# Nanobody changes at the chain end of a bacterial anti-sigma factor antagonist

The most distinctive residue of this site is a valine, the last in the target chain. It offers a small non-polar side chain and, if the chain truly ends there, a negatively charged terminus. The target is an anti-sigma factor antagonist from bacteria, and the binder is a nanobody. Structures and changes in binding alike were computed by a structure prediction model, and nothing was measured in the laboratory.

Target sequence: MFTKEMKDDVTIIKINQDRLDAVVAPDLKTELLLSVDNGVTNVLIDLSAVNYADSSGLGALLFGLRQLKNLGGQLKLLGANNRVMSLIKIARLEKHLPNFEEKETALKSFHADV

Starting nanobody: QVQLVESGGGLVQAGGSLRLSCAASGSTPRIVRMGWYRQAPGKERELVAAINLYRGNTYYADSVKGRFTISRDNAKNTVYLQMNSLKPEDTAVYYCAARQNPDDHPYWGQGTQVTVSS

Modelled complex:
Amino acid sequence: MFTKEMKDDVTIIKINQDRLDAVVAPDLKTELLLSVDNGVTNVLIDLSAVNYADSSGLGALLFGLRQLKNLGGQLKLLGANNRVMSLIKIARLEKHLPNFEEKETALKSFHADV
Amino acid sequence: QVQLVESGGGLVQAGGSLRLSCAASGSTPRIVRMGWYRQAPGKERELVAAINLYRGNTYYADSVKGRFTISRDNAKNTVYLQMNSLKPEDTAVYYCAARQNPDDHPYWGQGTQVTVSS
Repeated sequence: MFTKEMKDDVTIIKINQDRLDAVVAPDLKTELLLSVDNGVTNVLIDLSAVNYADSSGLGALLFGLRQLKNLGGQLKLLGANNRVMSLIKIARLEKHLPNFEEKETALKSFHADV
Repeated sequence: QVQLVESGGGLVQAGGSLRLSCAASGSTPRIVRMGWYRQAPGKERELVAAINLYRGNTYYADSVKGRFTISRDNAKNTVYLQMNSLKPEDTAVYYCAARQNPDDHPYWGQGTQVTVSS
């Protein structure tokens, strides 16, 4: 369901599912909690395989964002398509859930400032 | 308002060591990350090392990995930069920076000169 790797103090969680919805959202929340418990503070969610998301999926992303911000960390998106980004924009969260097209650019953004 | 007090800079021979300190005062419960930047003459300021004050996660620029170590004293909101195996290329003004909120601009110290002679 998820692939994890770490580079430069960023944990990358790839969602290997077509849909980020109520079926996947609880598992994503669990994965984020486990990462935070293990000391992770910077997370990049790779959505490049995801074609659709709903409010449950968005809720899981916001859950992760809140957990990481409480620890001085950040959550960012990689490869979200127009459908997923439309949901985020309608919720007026695009400023809080920045989306990147290139993995290296996303990784560098976590350390552009202290 | 956060104020940053830097110390420990100076002149050292190549291969030597220095330890920089940066103490943050004012709004101590809200500081989430601290770090060190450096700027050599004619170059852009670059992030050298950073540490998350809640979890202790660290970041190092490739140019200093294995030679520099950032550490913290959370009781004092103070960070240290241990600089070992110094090279002339490490010569720069070193600036401490602190962030209270991930969405805000960091606070900056005045800088301390590190000069590494060959």

Numbering runs sequentially along each chain. In the starting model, binder residues Arg33, Tyr37, Arg99 and Pro106 gathered around target Val114. The second binding loop (CDR2) lay along target Gly39, Thr41 and Leu71, while Asp103 in the third loop (CDR3) formed a salt bridge with target Lys69. The starting design was the first reference; a candidate replaced it only if its predicted binding was stronger.

## 1. p.Arg33Phe

This change was in CDR1, where Arg33 lay against target Val114. Predicted binding was much weaker, and the reference stayed. The model gave no trustworthy placement for Phe33. A likely reason is the loss of positive charge beside the target's chain end, which an aromatic ring cannot replace.

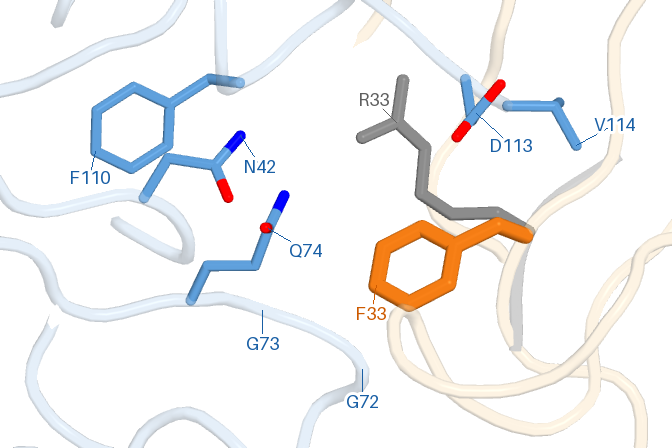
p.Arg33Phe laid onto the earlier pose, with the old side chain gray, the new one orange and target residues, including Gly72, Gln74 and Val114, blue. Dashes in these pictures mark polar contacts in a single prediction; the text follows the consensus of the predictions, so the two can differ.

## 2. p.Thr58Arg

Thr58, in CDR2, made only marginal contact with target Asp9. With arginine there, the candidate was inferior by the score and was not kept. Arg58 could not be placed with confidence. Its positive charge might have been expected to suit an aspartate, so the contacts leave this result unexplained.

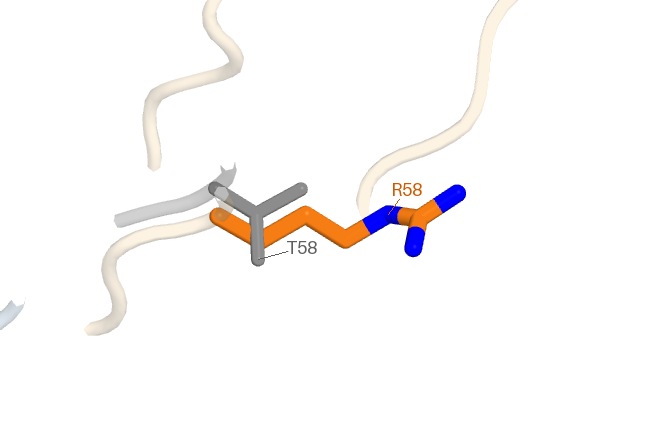
p.Thr58Arg in CDR2, with no target residue close enough to be drawn.

## 3. p.Ala97Asn

Ala97 sat at the start of CDR3, at the edge of contact with target Val114. The change to asparagine was far inferior by the score, so the reference was unchanged. No reliable position emerged for Asn97. A larger, polar side chain was probably a poor match for a tight spot near a non-polar valine.

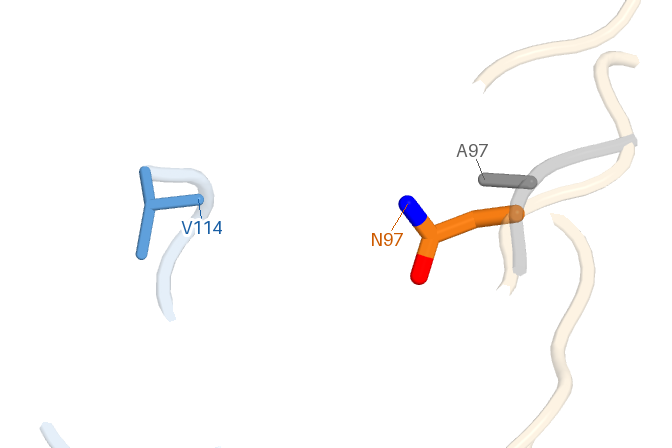
p.Ala97Asn beside target Val114.

## 4. p.Gly35Leu

Gly35, in CDR1, has no side chain and only grazed target Val114. In the candidate, leucine took its place. Predicted binding became much weaker, and the change was dropped. The model was unsure where Leu35 would lie. Size is the likely problem: leucine is non-polar, as valine is, but needs room that glycine did not.

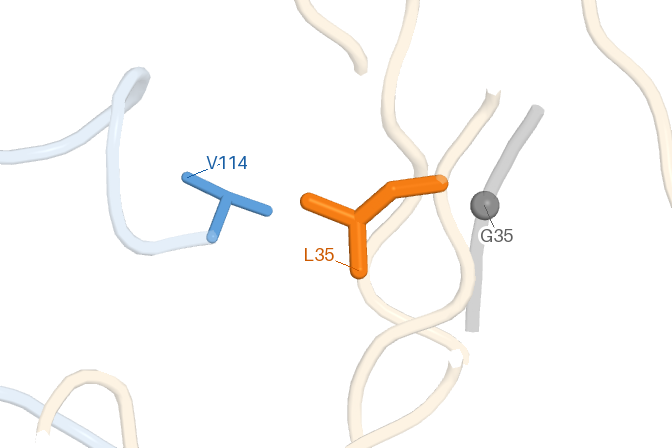
p.Gly35Leu beside target Val114.

## 5. p.Arg55Tyr

In CDR2, Arg55 hydrogen-bonded to the backbone of target Val36 and lay against Val36, Gly39 and Thr41. By the score, the tyrosine candidate was far inferior, leaving the reference in place. Tyr55 had no dependable pose. Its bulky, rigid ring may have fitted this stretch of the target poorly.

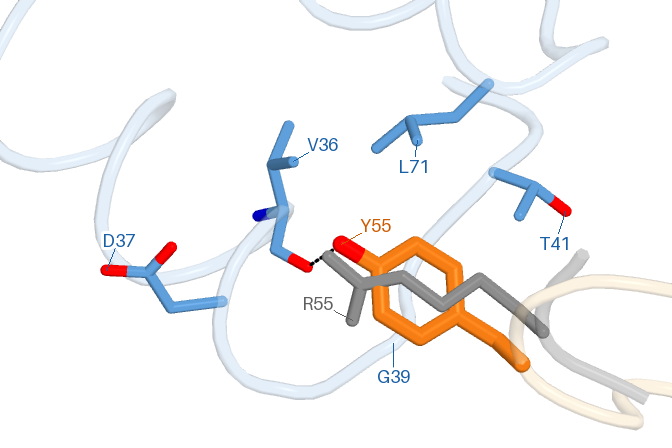
p.Arg55Tyr near target Val36, Gly39, Thr41 and Leu71.

## 6. p.Ala98Asp

Ala98, in CDR3, had no lasting contact with the target. Aspartate at this position made predicted binding much weaker, and the candidate was set aside. Asp98 was not confidently placed either. With no contact lost and none clearly gained, the interface does not account for the size of the drop.

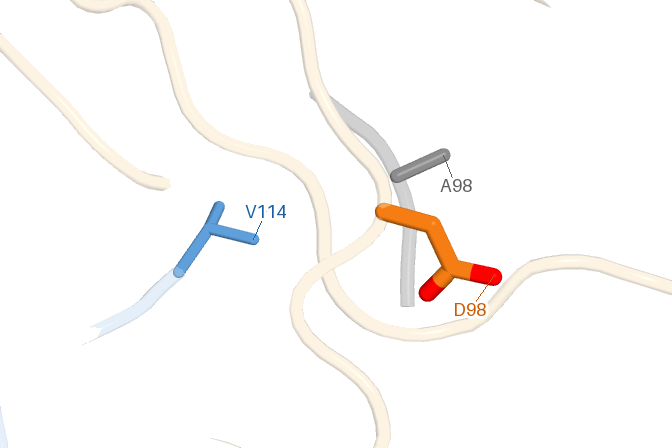
p.Ala98Asp laid onto the earlier pose, with target Val114 drawn.

## 7. p.Arg55Pro

This candidate returned to Arg55, which still hydrogen-bonded to the backbone of target Val36 and touched Val36, Gly39 and Thr41. Proline was inferior by the score, and the reference held. Pro55 was given no firm position. Proline stiffens the backbone, which may have disturbed the loop.

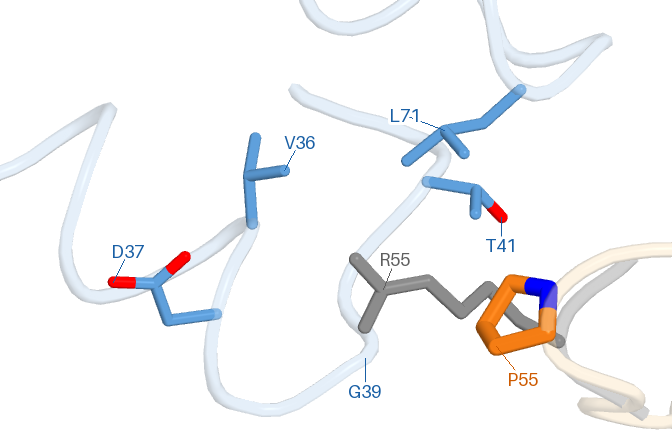
p.Arg55Pro near target Val36, Gly39, Thr41 and Leu71.

## 8. p.Asp103Trp

Asp103, in CDR3, formed the salt bridge with target Lys69. Once it was tryptophan, predicted binding was much weaker, so the change was not carried forward. Where Trp103 would settle remained unclear. A large neutral ring cannot repay the loss of a charge paired with lysine, which may explain the result.

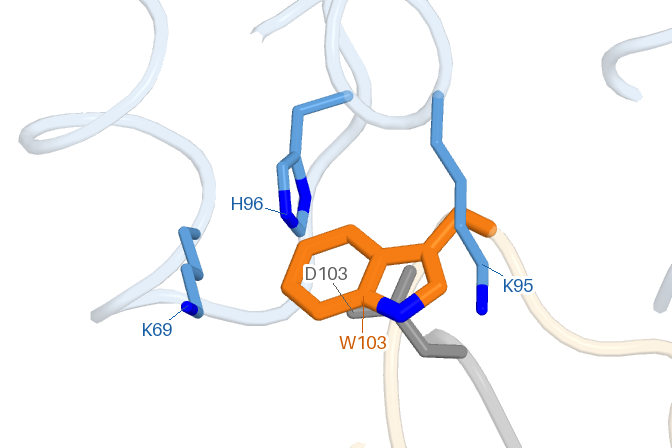
p.Asp103Trp near target Lys69, Lys95 and His96.

## 9. p.Tyr59Arg with p.Arg99Gln

Two changes were made together. Tyr59, in CDR2, lay against target His111; Arg99, in CDR3, touched Val114 and hydrogen-bonded to its backbone. The pair was far inferior by the score, and neither change was kept. Neither new residue had a confident pose. The candidate removed an aromatic contact and a positive charge at once, so the loss cannot be assigned to either.

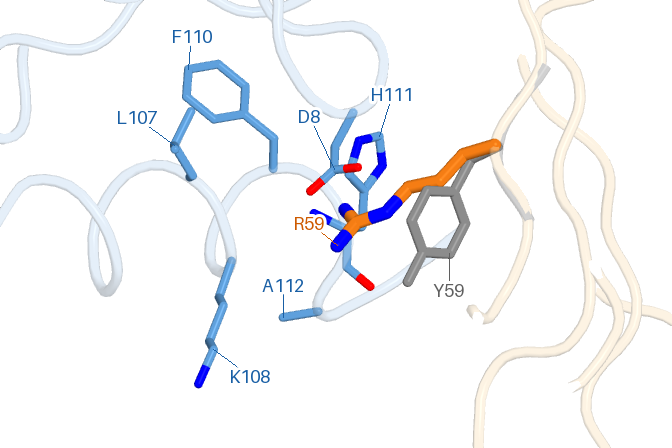
p.Tyr59Arg laid onto the earlier pose, near target Asp8, Phe110 and His111.

## 10. p.Tyr54Ile with p.Pro102Asp

Again two changes came together. Tyr54, in CDR2, lay against target Leu71, and Pro102, in CDR3, against Gly72. Predicted binding was stronger, and both changes entered the reference.

Ile54 kept the contact with Leu71, while Asp102 sat loosely near Lys69, Gly73 and Gln74. Arg33 now hydrogen-bonded to the backbones of Gly72 and Val114 and touched Gln74, but Asp103 lost its salt bridge with Lys69. A non-polar residue on leucine and a negative charge near lysine are both plausible gains; their shares are unknown.

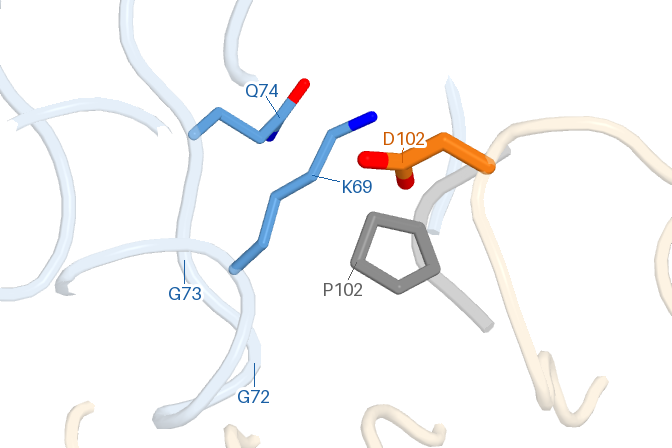
p.Pro102Asp near target Lys69, Gly72, Gly73 and Gln74.

## 11. p.Arg33Lys

In the new reference, Arg33 hydrogen-bonded to the backbones of target Gly72 and Val114 and lay against Gln74 and Val114. Lysine made the candidate inferior by the score, and arginine was retained.

Lys33 touched only Val114. Ala97 gained contact with that valine, but hydrogen bonds from Arg30 to the backbone of Asn70 and from Asn52 to that of Gly72 were lost, as was Arg55's contact with Gly39. Lysine keeps the charge but has fewer hydrogen-bonding groups, a likely handicap here.

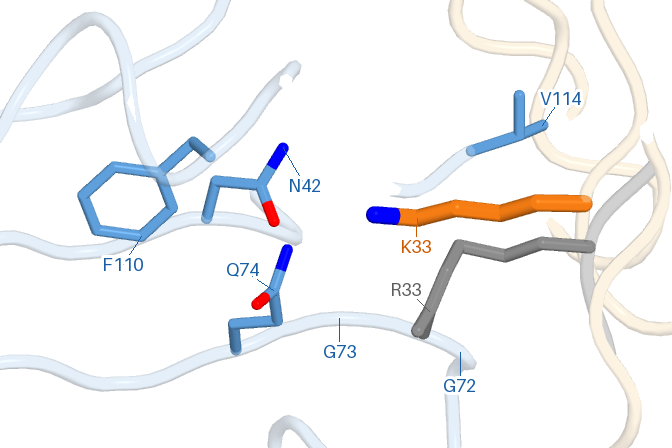
p.Arg33Lys near target Gly72, Gln74 and Val114.

## 12. p.Asn52Thr

Asn52, in CDR2, hydrogen-bonded to the backbones of target Leu71 and Gly72. The threonine candidate was superior by the score and became the reference.

Thr52 lay against Gly72 without those bonds. Elsewhere, Leu47 reached Val114, Arg55 touched Val36, and Arg99 hydrogen-bonded to the backbone of Gly72. Arg33 lost its bond to Gly72 and its contact with Gln74, and Arg30 its bond to Asn70. The smaller, less polar threonine may simply have fitted better against glycine.

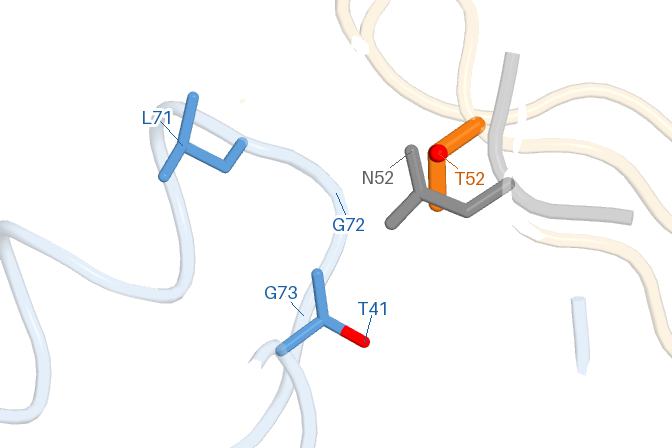
p.Asn52Thr near target Thr41, Leu71, Gly72 and Gly73.

## 13. p.Arg33Glu

By this stage Arg33 touched target Gly72 and Val114 and hydrogen-bonded to the backbone of Asp113. Reversing its charge with glutamate made predicted binding much weaker, and the reference remained as it was. Glu33 could not be placed reliably. Repulsion is the likely cause, since Asp113 and the chain end would both be negative.

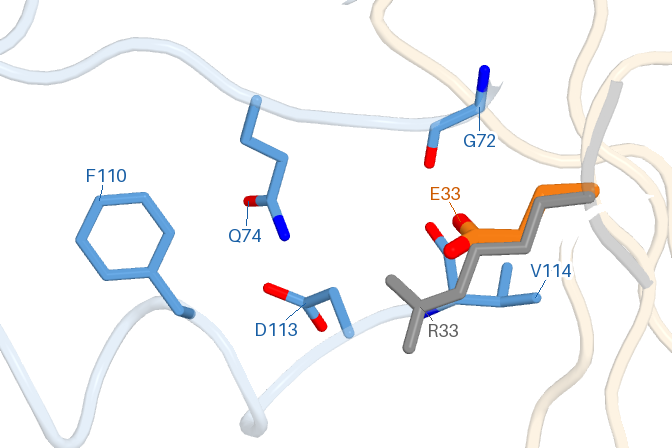
p.Arg33Glu laid onto the earlier pose, near target Gly72, Asp113 and Val114.

## 14. p.Arg55Val

Arg55 hydrogen-bonded to the backbone of target Val36 and lay against that residue. With valine instead, predicted binding was stronger, and the change was carried forward.

Val55 settled against Gly39, Thr41 and Leu71. Nearby, Asn57 gained hydrogen bonds to Thr41 and to the backbone of Gly39. A compact non-polar side chain probably suited the surface beside Leu71, outweighing the lost hydrogen bond.

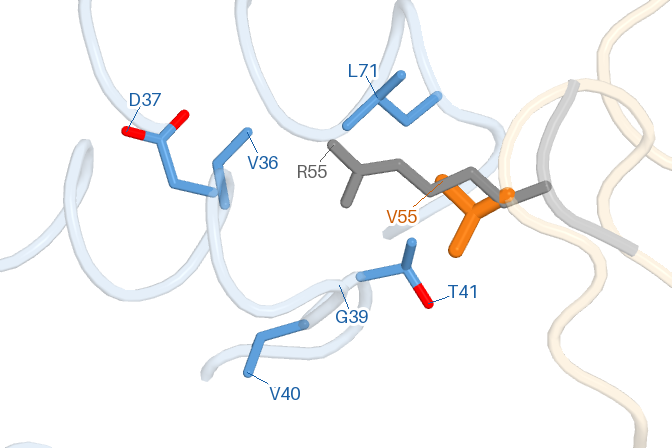
p.Arg55Val near target Val36, Gly39, Thr41 and Leu71.

## 15. p.Arg33Lys

The same substitution was tried in the updated reference, where Arg33 touched only target Val114. This time predicted binding was essentially unchanged, and arginine stayed. Lys33 made the same contact. With no hydrogen bonds from Arg33 left to lose, a shared positive charge may have been enough.

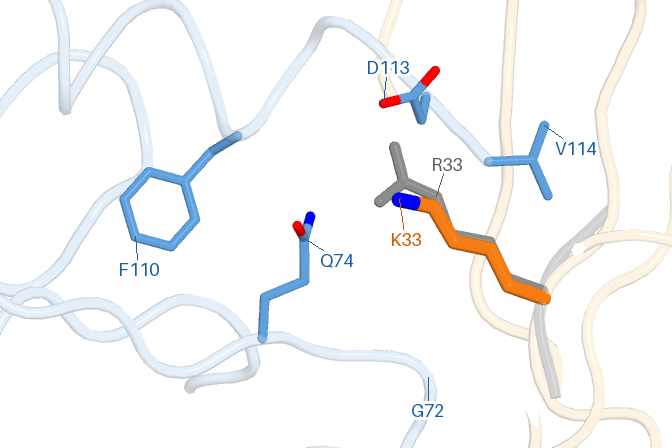
p.Arg33Lys near target Gly72, Gln74, Asp113 and Val114.

## 16. p.Gln100Leu

Gln100, in CDR3, had no lasting contact with the target. Replacing it with leucine left the candidate level with the reference by the score, and the change was not adopted. Leu100 also found no steady partner, and neighboring Asn101 lost a hydrogen bond to target Asn70. A side chain that does not engage the target has little direct influence, which fits the result.

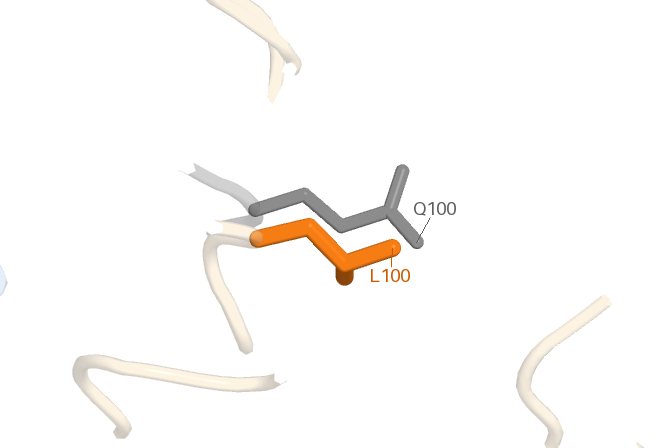
p.Gln100Leu in CDR3, with no target residue close enough to be drawn.

## 17. p.Asp104Tyr

Asp104, in CDR3, came only loosely near target Lys69. The tyrosine candidate was inferior by the score, and aspartate was kept. Tyr104 did lie against target His96 and hydrogen-bond to it, yet this did not compensate. Losing a negative charge near lysine is one possible reason.

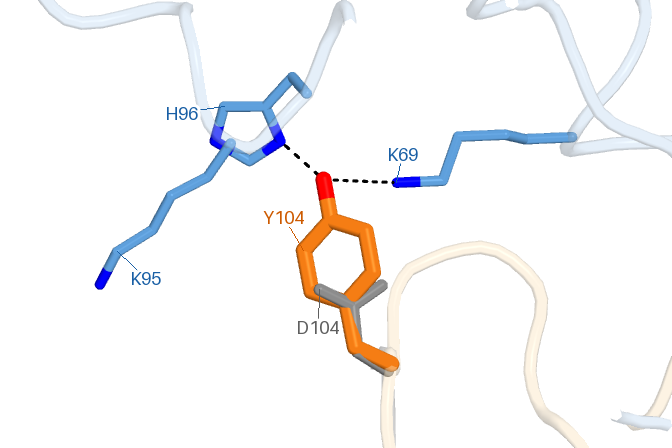
p.Asp104Tyr near target Lys69, Lys95 and His96.

## Final design

The last reference was the best design overall. It carried p.Asn52Thr, p.Tyr54Ile, p.Arg55Val and p.Pro102Asp, and its predicted binding was much stronger than that of the starting nanobody.

Final sequence: QVQLVESGGGLVQAGGSLRLSCAASGSTPRIVRMGWYRQAPGKERELVAAITLIVGNTYYADSVKGRFTISRDNAKNTVYLQMNSLKPEDTAVYYCAARQNDDDHPYWGQGTQVTVSS

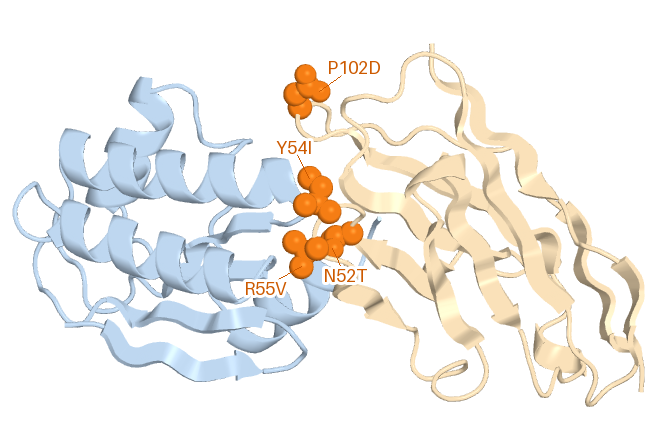
The whole final complex, with the target pale blue, the binder pale orange and the side chains that differ from the start shown as orange spheres.

## What this target wants from a binder

The predictions favored a binder that treats the site as two surfaces. At the chain end, around target Val114, position 33 called for a positive charge: phenylalanine and glutamate were far inferior, while lysine matched arginine only in the later reference. Arg99 also contacted Val114, but its importance is uncertain because it was changed only alongside Tyr59. Small residues were favored at positions 35 and 97, where the larger ones tried were costly.

Along target Gly39, Thr41, Leu71 and Gly72, CDR2 did best with compact side chains. Threonine at 52 and valine at 55 each helped on their own, whereas tyrosine and proline at 55 had failed in the earlier reference. Isoleucine at 54 kept contact with Leu71, but its benefit cannot be separated from that of Asp102.

Near target Lys69, the predictions favored keeping aspartate at 103 and 104 over the aromatic residues tried. The salt bridge from Asp103 was not essential, however, since it was absent from the final model. The choices to avoid are a negative charge at 33, bulk at 35 or 97, and a rigid or bulky residue at 55. Arginine at 58 and aspartate at 98 were also unfavorable, for reasons the contacts do not reveal.